Antibody substitutions against a tetratricopeptide repeat protein

The target is a tetratricopeptide repeat protein from Pseudomonadota, or possibly one domain of it.

Target sequence: MPTENVIQKSAALRGKGKFDDAIELIERSIHNIDPDTKVIAWLEAFRAAKEKGDQALTRKYAELVASEEPDMPSVQDYL

The starting binder is an antibody Fv: VH: EVQLQQSGADLVKPGASVKLSCTASGFTGTYSVVHWVKQRPEQGLEWIGRIIPQLGAIKYDPKFQGKATITTDTSSNTAYLQLSSLTSEDTAVYYCASLFLGEEFNMDYWGQGTSVTVSS VL: DIQMTQSPASLSASVGETVTITCRASGNIGSFLAWYQQKQGKSPQLLVYSASSLADGVPSRFSGSGSGTQYSLKINSLQPEDFGSYYCQHYYSYPRTFGGGTKLEIK

Folding the sequences together gives this model.
Amino acid sequence: MPTENVIQKSAALRGKGKFDDAIELIERSIHNIDPDTKVIAWLEAFRAAKEKGDQALTRKYAELVASEEPDMPSVQDYL
Amino acid sequence: EVQLQQSGADLVKPGASVKLSCTASGFTGTYSVVHWVKQRPEQGLEWIGRIIPQLGAIKYDPKFQGKATITTDTSSNTAYLQLSSLTSEDTAVYYCASLFLGEEFNMDYWGQGTSVTVSS
Amino acid sequence: DIQMTQSPASLSASVGETVTITCRASGNIGSFLAWYQQKQGKSPQLLVYSASSLADGVPSRFSGSGSGTQYSLKINSLQPEDFGSYYCQHYYSYPRTFGGGTKLEIK
Repeated sequence: MPTENVIQKSAALRGKGKFDDAIELIERSIHNIDPDTKVIAWLEAFRAAKEKGDQALTRKYAELVASEEPDMPSVQDYL
Repeated sequence: EVQLQQSGADLVKPGASVKLSCTASGFTGTYSVVHWVKQRPEQGLEWIGRIIPQLGAIKYDPKFQGKATITTDTSSNTAYLQLSSLTSEDTAVYYCASLFLGEEFNMDYWGQGTSVTVSS
Repeated sequence: DIQMTQSPASLSASVGETVTITCRASGNIGSFLAWYQQKQGKSPQLLVYSASSLADGVPSRFSGSGSGTQYSLKINSLQPEDFGSYYCQHYYSYPRTFGGGTKLEIK
């Protein structure tokens, strides 16, 4: 078992510019993630989509973040 | 290694308020989750609520709405639990905990607990 | 709100015995269930997460099982250090409810 959680692994992939891999890791893992981690996981996918420059994916993940935390400031401009 | 240090024991009067602190050290991730848990003498654990400090995202058990207020100071890595309108039912040990649970990774860190005694 | 009904409330057993503690959820919690051990005067410690996954450093004599609404913690070959209280907690939804606890006393 790795010592890093899924969110840390996704952020590392994003930092290497591997945006699709970062998003895929989150999508593959999301249904097994603790509810407190779920909004954080969606936020990580949002960041990867935004850095990739994919407007449709950015909006998709902004909406998923807002479904968990409606008042999240970082995603408001993308809804 | 993550450590959670809680404030010292409090003896307080009924009707007063108290603010407990929980300071994290050794955390290396982008996000943390801080839970608050109550344990009355010779009784079980009760979940009060949690905050994700980096997001300001707070959830409470409805039983503690109006009794408990969770806040944070991100510059000092400290979460707070304020308890208002204290009664003898609030006499308990209060724990903070940082929990990440998942299929590939788990992590649990607990503070040492803070004893609050409400006396007339 | 999902309630956890934990049984038994107290249990006495001898070193070397096998004991089982159960938790029943009032609704399906999708195996989002943790077990904690709390030794007297100490903070709780995670034993099991995701119903059956052992936390790091937990002896293999501990095992968790169950799905849906029914879950169990089994302790094989009890040791003196296993004395204390045990709590289940679901983390499927809010609020994250603990079971009432089981006090395990070694004879």

The site spans the target's N-terminal segment from M1 to Q8, the stretch from H31 to R47, and a patch around E69 and M72. Acidic residues such as D34, D36 and E69 lie alongside the nonpolar P35, I40 and L43. Antibody residues carry H: for the heavy chain or L: for the light, numbered sequentially along each; target residues have no prefix.

None of these binders has been made or tested, so every structure and outcome is a prediction. Each variant is built on and compared with the reference, the best design so far.

1. What happens with H:E103D and L:Y91E? The variant is far less likely to bind, by the model. In the reference, H:E103 of CDR-H3 rests against N32, and L:Y91 of CDR-L3 against D34 and P35. The variant has no reliable pose, but replacing a ring with a carboxylate beside D34 plausibly trades packing for repulsion.

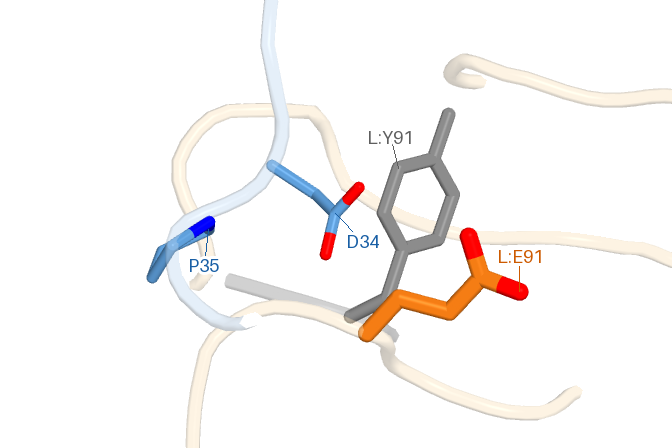
L:Y91E beside D34 and P35, with the old side chain gray, the new one orange and target residues blue. In every panel, a dashed line is a polar contact in that particular model; the description keeps to bonds found in a majority of the models.

2. How do H:F105Y, L:F32Q and L:Y92K fare? Predicted binding is about the same, and the reference stays. In CDR-H3, H:F105 covers T3, E4 and N5, while tyrosine keeps only N5. Both light-chain positions merely graze the target before and after, which may explain the tolerance.

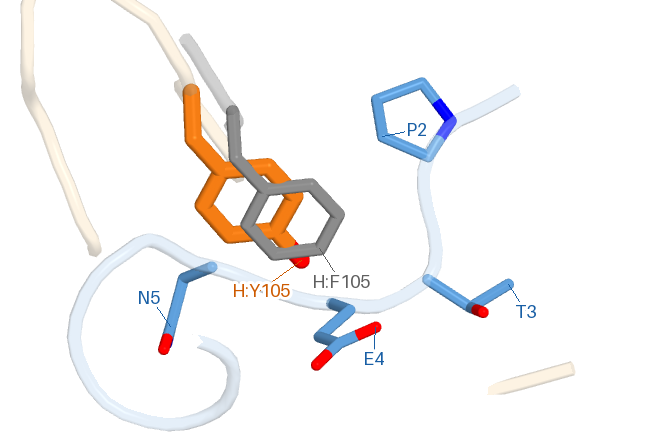
H:F105Y with P2, T3, E4 and N5.

3. What comes of H:T30D, H:F100Y and L:S31N? Predicted binding is stronger, and this becomes the reference. The CDR-H3 ring at H:100 moves from N5 to D34 and T37, polar neighbours that may suit tyrosine, while H:F105 loses E4. The other two positions make no lasting contact either way, though their contribution cannot be excluded.

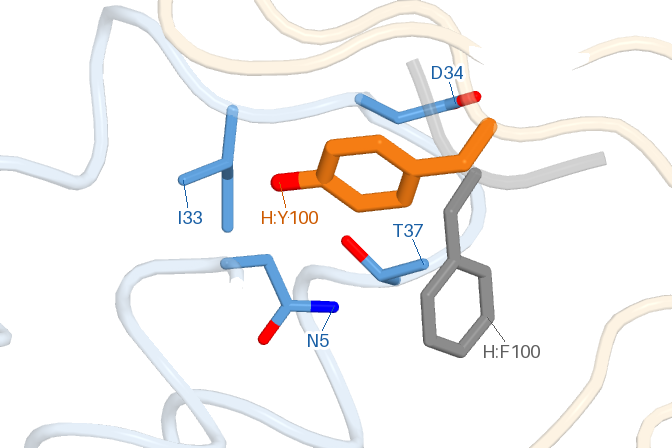
H:F100Y with N5, I33, D34 and T37.

4. What about H:E103L with H:F105K? This variant is inferior by the score. H:E103 packs against N32 and shares a backbone hydrogen bond with it; leucine lies against N5 and I33 instead. Lysine gives up the ring's hold on T3 and only brushes M1 and P2. New contacts with D34 and D36 elsewhere apparently fail to compensate.

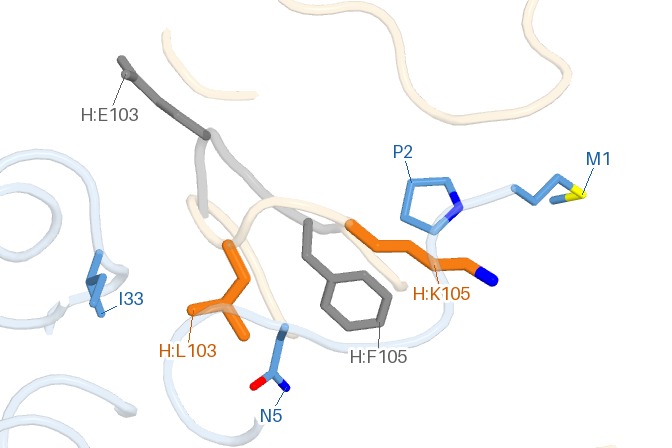
H:E103L and H:F105K with M1, P2, N5 and I33, the old binder overlaid on the new pose.

5. Where do H:R50H, H:I52N and H:Y100R lead? Predicted binding is far weaker, with no trustworthy pose. In CDR-H2, H:R50 forms salt bridges with D36 and E69, which a shorter, mostly neutral histidine is unlikely to keep. Asparagine is a polar replacement for the isoleucine against I40, and arginine displaces the ring on D34 and T37. Any of these could contribute.

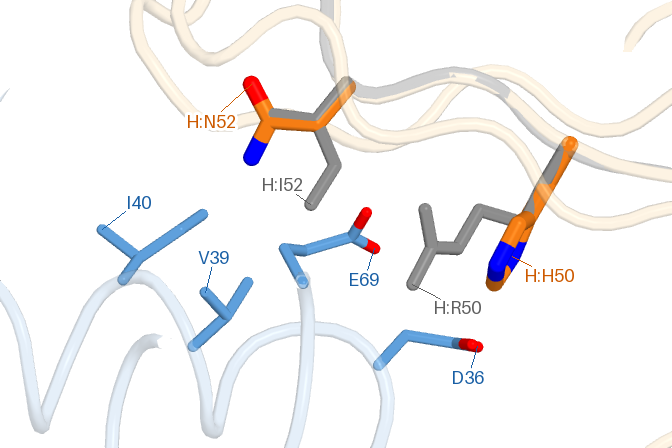
H:R50H and H:I52N overlaid on the earlier pose, with D36, V39, I40 and E69.

6. What is the effect of H:L55F, H:G102P and L:F32L? By the model, binding is much less likely. The pose shifts, and CDR-H2's new phenylalanine adds L43 to leucine's contact with M72. However, L:32 in CDR-L1 leaves P35, and H:102 loses its faint contact with N32, I33 and D34. Proline may also restrict a CDR-H3 backbone that needs glycine's freedom.

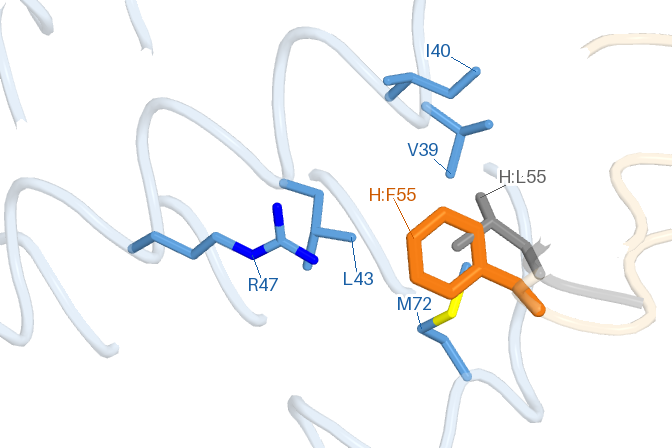
H:L55F with V39, I40, L43, R47 and M72.

7. How does the model judge H:V33N, H:L101H and H:F105E? It predicts much weaker binding. In CDR-H1, H:33 changes from packing against D36 to hydrogen bonding with it, and H:101 keeps its backbone bond to D34. Glutamate at H:105 exchanges T3 for P2 and N5, hydrogen bonding to the latter. Further polar contacts form elsewhere, so the contacts do not explain the drop; burying polar groups may cost more than their bonds repay.

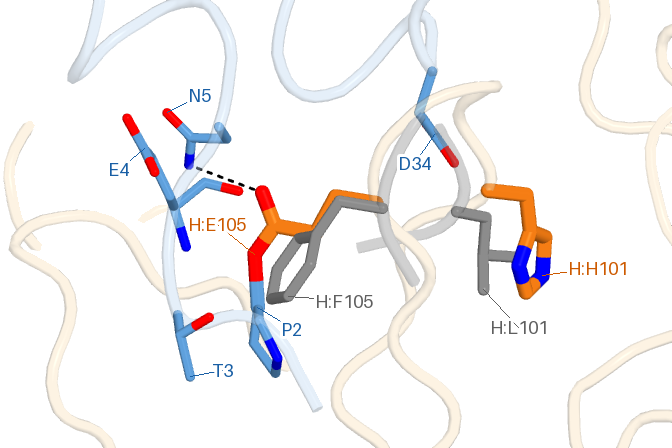
H:F105E and H:L101H with P2, T3, E4, N5 and D34.

8. What follows from H:L55Y, H:L101R and L:Y91L? The result is far inferior by the score, and no dependable pose emerges. The substitutions enlarge the residue on M72, add charge where the backbone bonds to D34, and remove the ring on P35. Both replacements of L:Y91 accompany large losses, suggesting that its ring matters, though neither is tested alone.

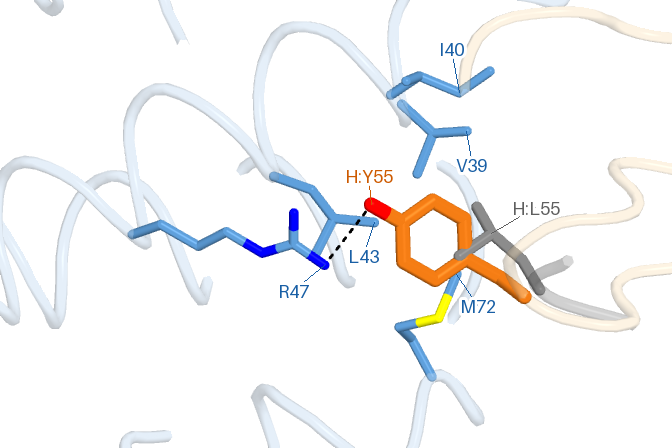
H:L55Y with V39, I40, L43, R47 and M72.

9. And H:R50H with H:Y100K? Predicted binding is far weaker, again without a credible pose. Histidine replaces the arginine bridging D36 and E69, and lysine replaces the ring on D34 and T37. The pattern of variant 5 recurs with H:I52 intact, but it cannot separate losing the arginine from placing a positive charge at H:100.

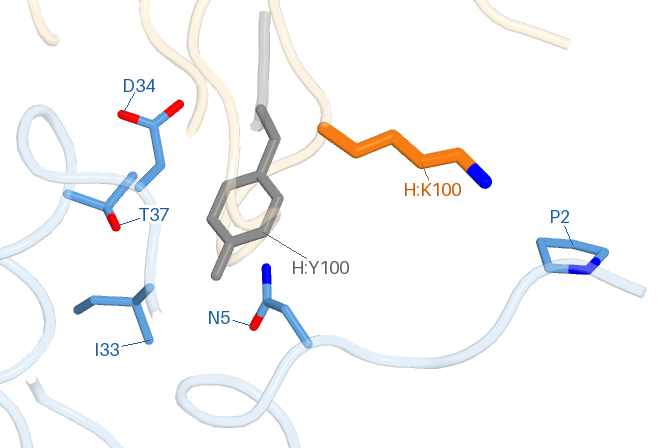
H:Y100K overlaid on the earlier pose, with P2, N5, I33, D34 and T37.

10. What do H:E103S and H:D108L do? The variant is far more likely to bind, by the model, and becomes the reference. Serine gives up N32 and just reaches Q8, while leucine grazes M1 where aspartate had no stable contact. The pose shifts: H:H35 hydrogen bonds to D36, H:L99 meets D34 and H:L101 meets T37. Removing two CDR-H3 carboxylates may let the loop settle against this acidic surface, although variant 4 shows that losing H:E103 does not guarantee a gain.

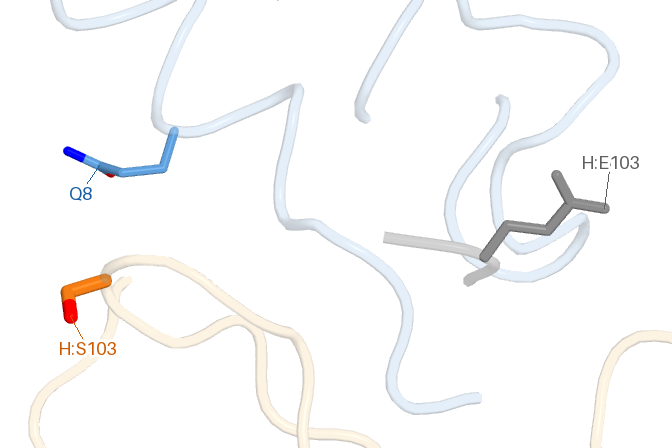
H:E103S with Q8, the old binder overlaid on the new pose.

11. How do H:Y100I, H:F105K and L:G30N compare? Predicted binding is weaker. H:100, no longer in steady contact in the reference, brushes N5 as isoleucine, and L:30 stays clear of the target. Lysine loses the ring's contact with E4. The pose moves, gaining contacts with V39, I40 and E68 but breaking those of H:Y31 with R47, H:V33 with D36 and H:G102 with N5. H:F105K, shared with variant 4, is a plausible cause.

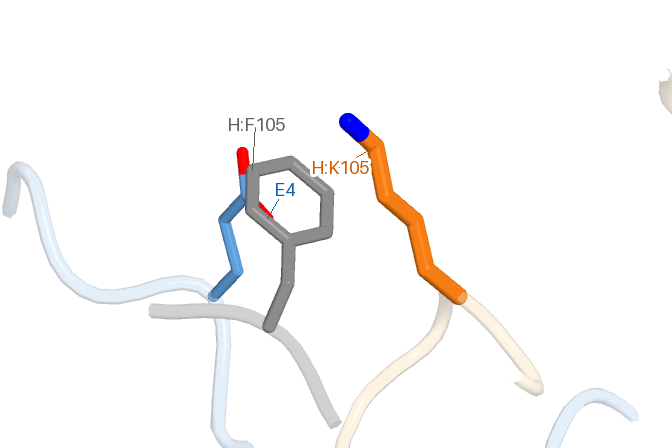
H:F105K with E4, the old binder overlaid on the new pose.

12. What results from H:Y31I, H:R50Y and H:F105S? Binding is much less likely, by the model, which finds no convincing pose. In CDR-H1, H:Y31 lies against I40 and hydrogen bonds to R47, a bond isoleucine's side chain cannot make. Tyrosine lacks H:R50's charge for E69, and serine lacks H:F105's surface for E4. The loss may be cumulative.

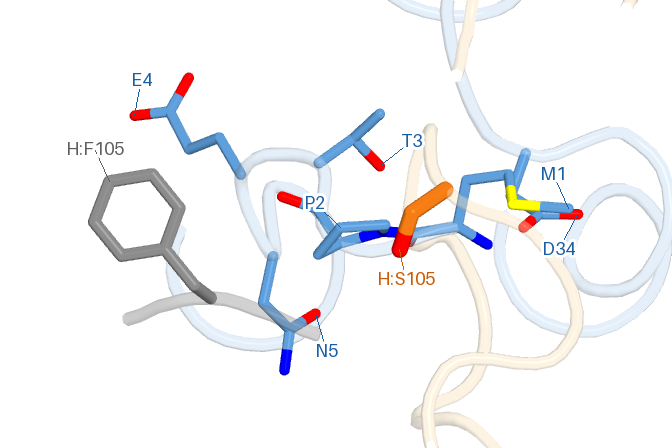
H:F105S overlaid on the earlier pose, with M1 through N5 and D34.

13. What about H:Y100I with L:A34I? This variant is superior by the score and becomes the reference. H:100 makes no lasting contact in either form. In CDR-L1, isoleucine keeps alanine's contact with M1, and L:Y91 gains D34. The larger nonpolar side chain may fit the methionine more snugly, though neither substitution is isolated. The result also suggests that H:Y100I was not the main liability in variant 11.

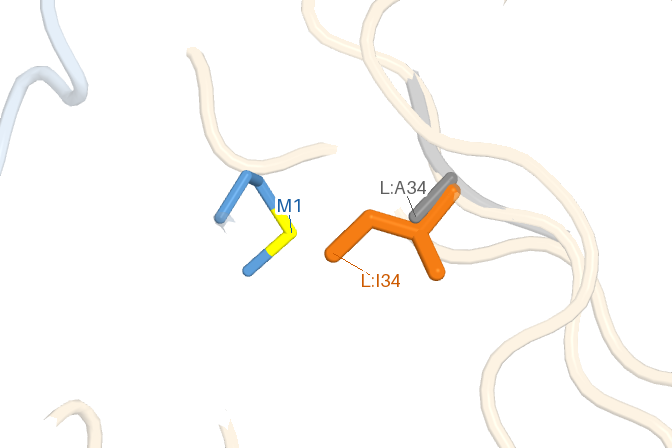
L:A34I with M1.

14. How do H:L55I and H:L99F turn out? Predicted binding is much weaker. H:55 still contacts M72, but the CDR-H3 residue H:99 leaves M1 and D34 for T37, and L:Y91 also loses M1. The bulkier ring may disturb the packing around the target's N-terminus.

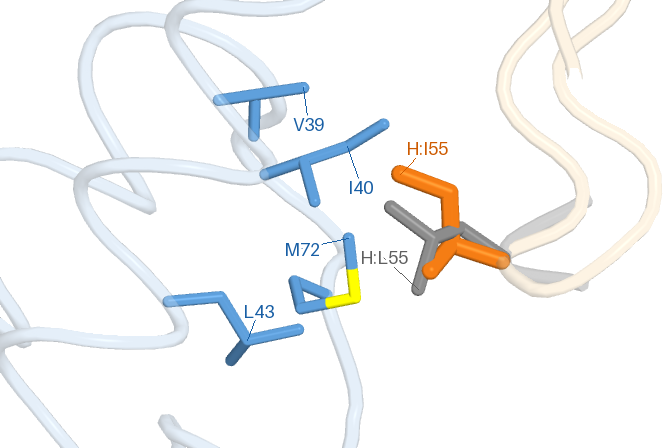
H:L55I with V39, I40, L43 and M72.

15. What happens with H:N106K and L:Y49W? The variant is far inferior by the score. In CDR-H3, H:106 retains its backbone bond with T3 but packs against T3 instead of N5. At framework position L:49, tryptophan keeps P2 and T3 but loses M1 and tyrosine's hydrogen bond to the P2 backbone. H:L99 and L:I34 also lose M1, and L:L46 loses P2, suggesting that the N-terminus no longer fits.

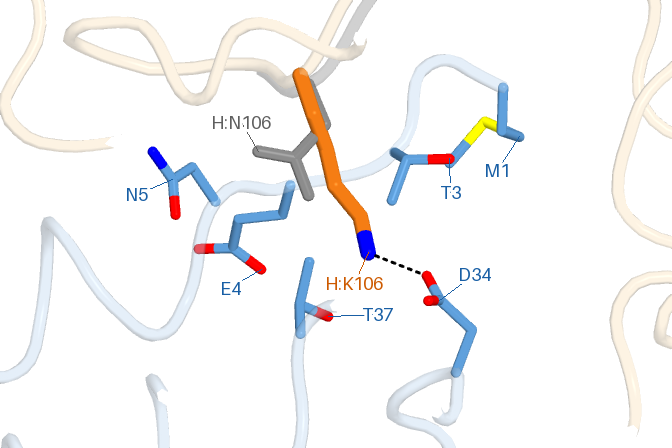
H:N106K with M1, T3, E4, N5, D34 and T37.

The best design overall is variant 13, with a confidently modelled interface and far stronger predicted binding than the start. Relative to the start, it carries H:T30D, H:F100I, H:E103S, H:D108L, L:S31N and L:A34I.

Final sequence: VH: EVQLQQSGADLVKPGASVKLSCTASGFTGDYSVVHWVKQRPEQGLEWIGRIIPQLGAIKYDPKFQGKATITTDTSSNTAYLQLSSLTSEDTAVYYCASLILGSEFNMLYWGQGTSVTVSS VL: DIQMTQSPASLSASVGETVTITCRASGNIGNFLIWYQQKQGKSPQLLVYSASSLADGVPSRFSGSGSGTQYSLKINSLQPEDFGSYYCQHYYSYPRTFGGGTKLEIK

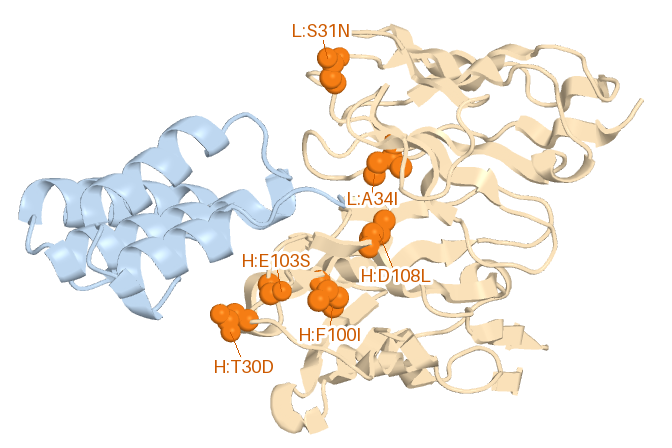
The final complex, with the target pale blue, the binder pale orange and side chains differing from the start as orange spheres.

What does this target want from a binder? The predictions favor positive charge and hydrogen-bonding groups at its acidic centre: H:R50 for D36 and E69, and L:R96, H:H35 and L:Y94 for D36. Around these, they favor rings at L:Y91 and L:F32 for P35, H:Y31 for I40 and R47, and aliphatic side chains at H:V33, H:I52, H:L55 and H:L101.

At the N-terminus, they favor a nonpolar enclosure of M1 and P2 by H:L99, L:I34, L:L46, L:Y49 and L:Y91. CDR-H3 adds backbone bonds to T3 and N5, with an aromatic H:105 alongside, and scores best with uncharged residues at H:103 and H:108.

The predictions discourage replacing H:R50 or L:Y91, putting charge at H:100 or H:105, proline at H:102, and larger rings at H:99 or L:49. Because every variant combines substitutions, these preferences remain inferences.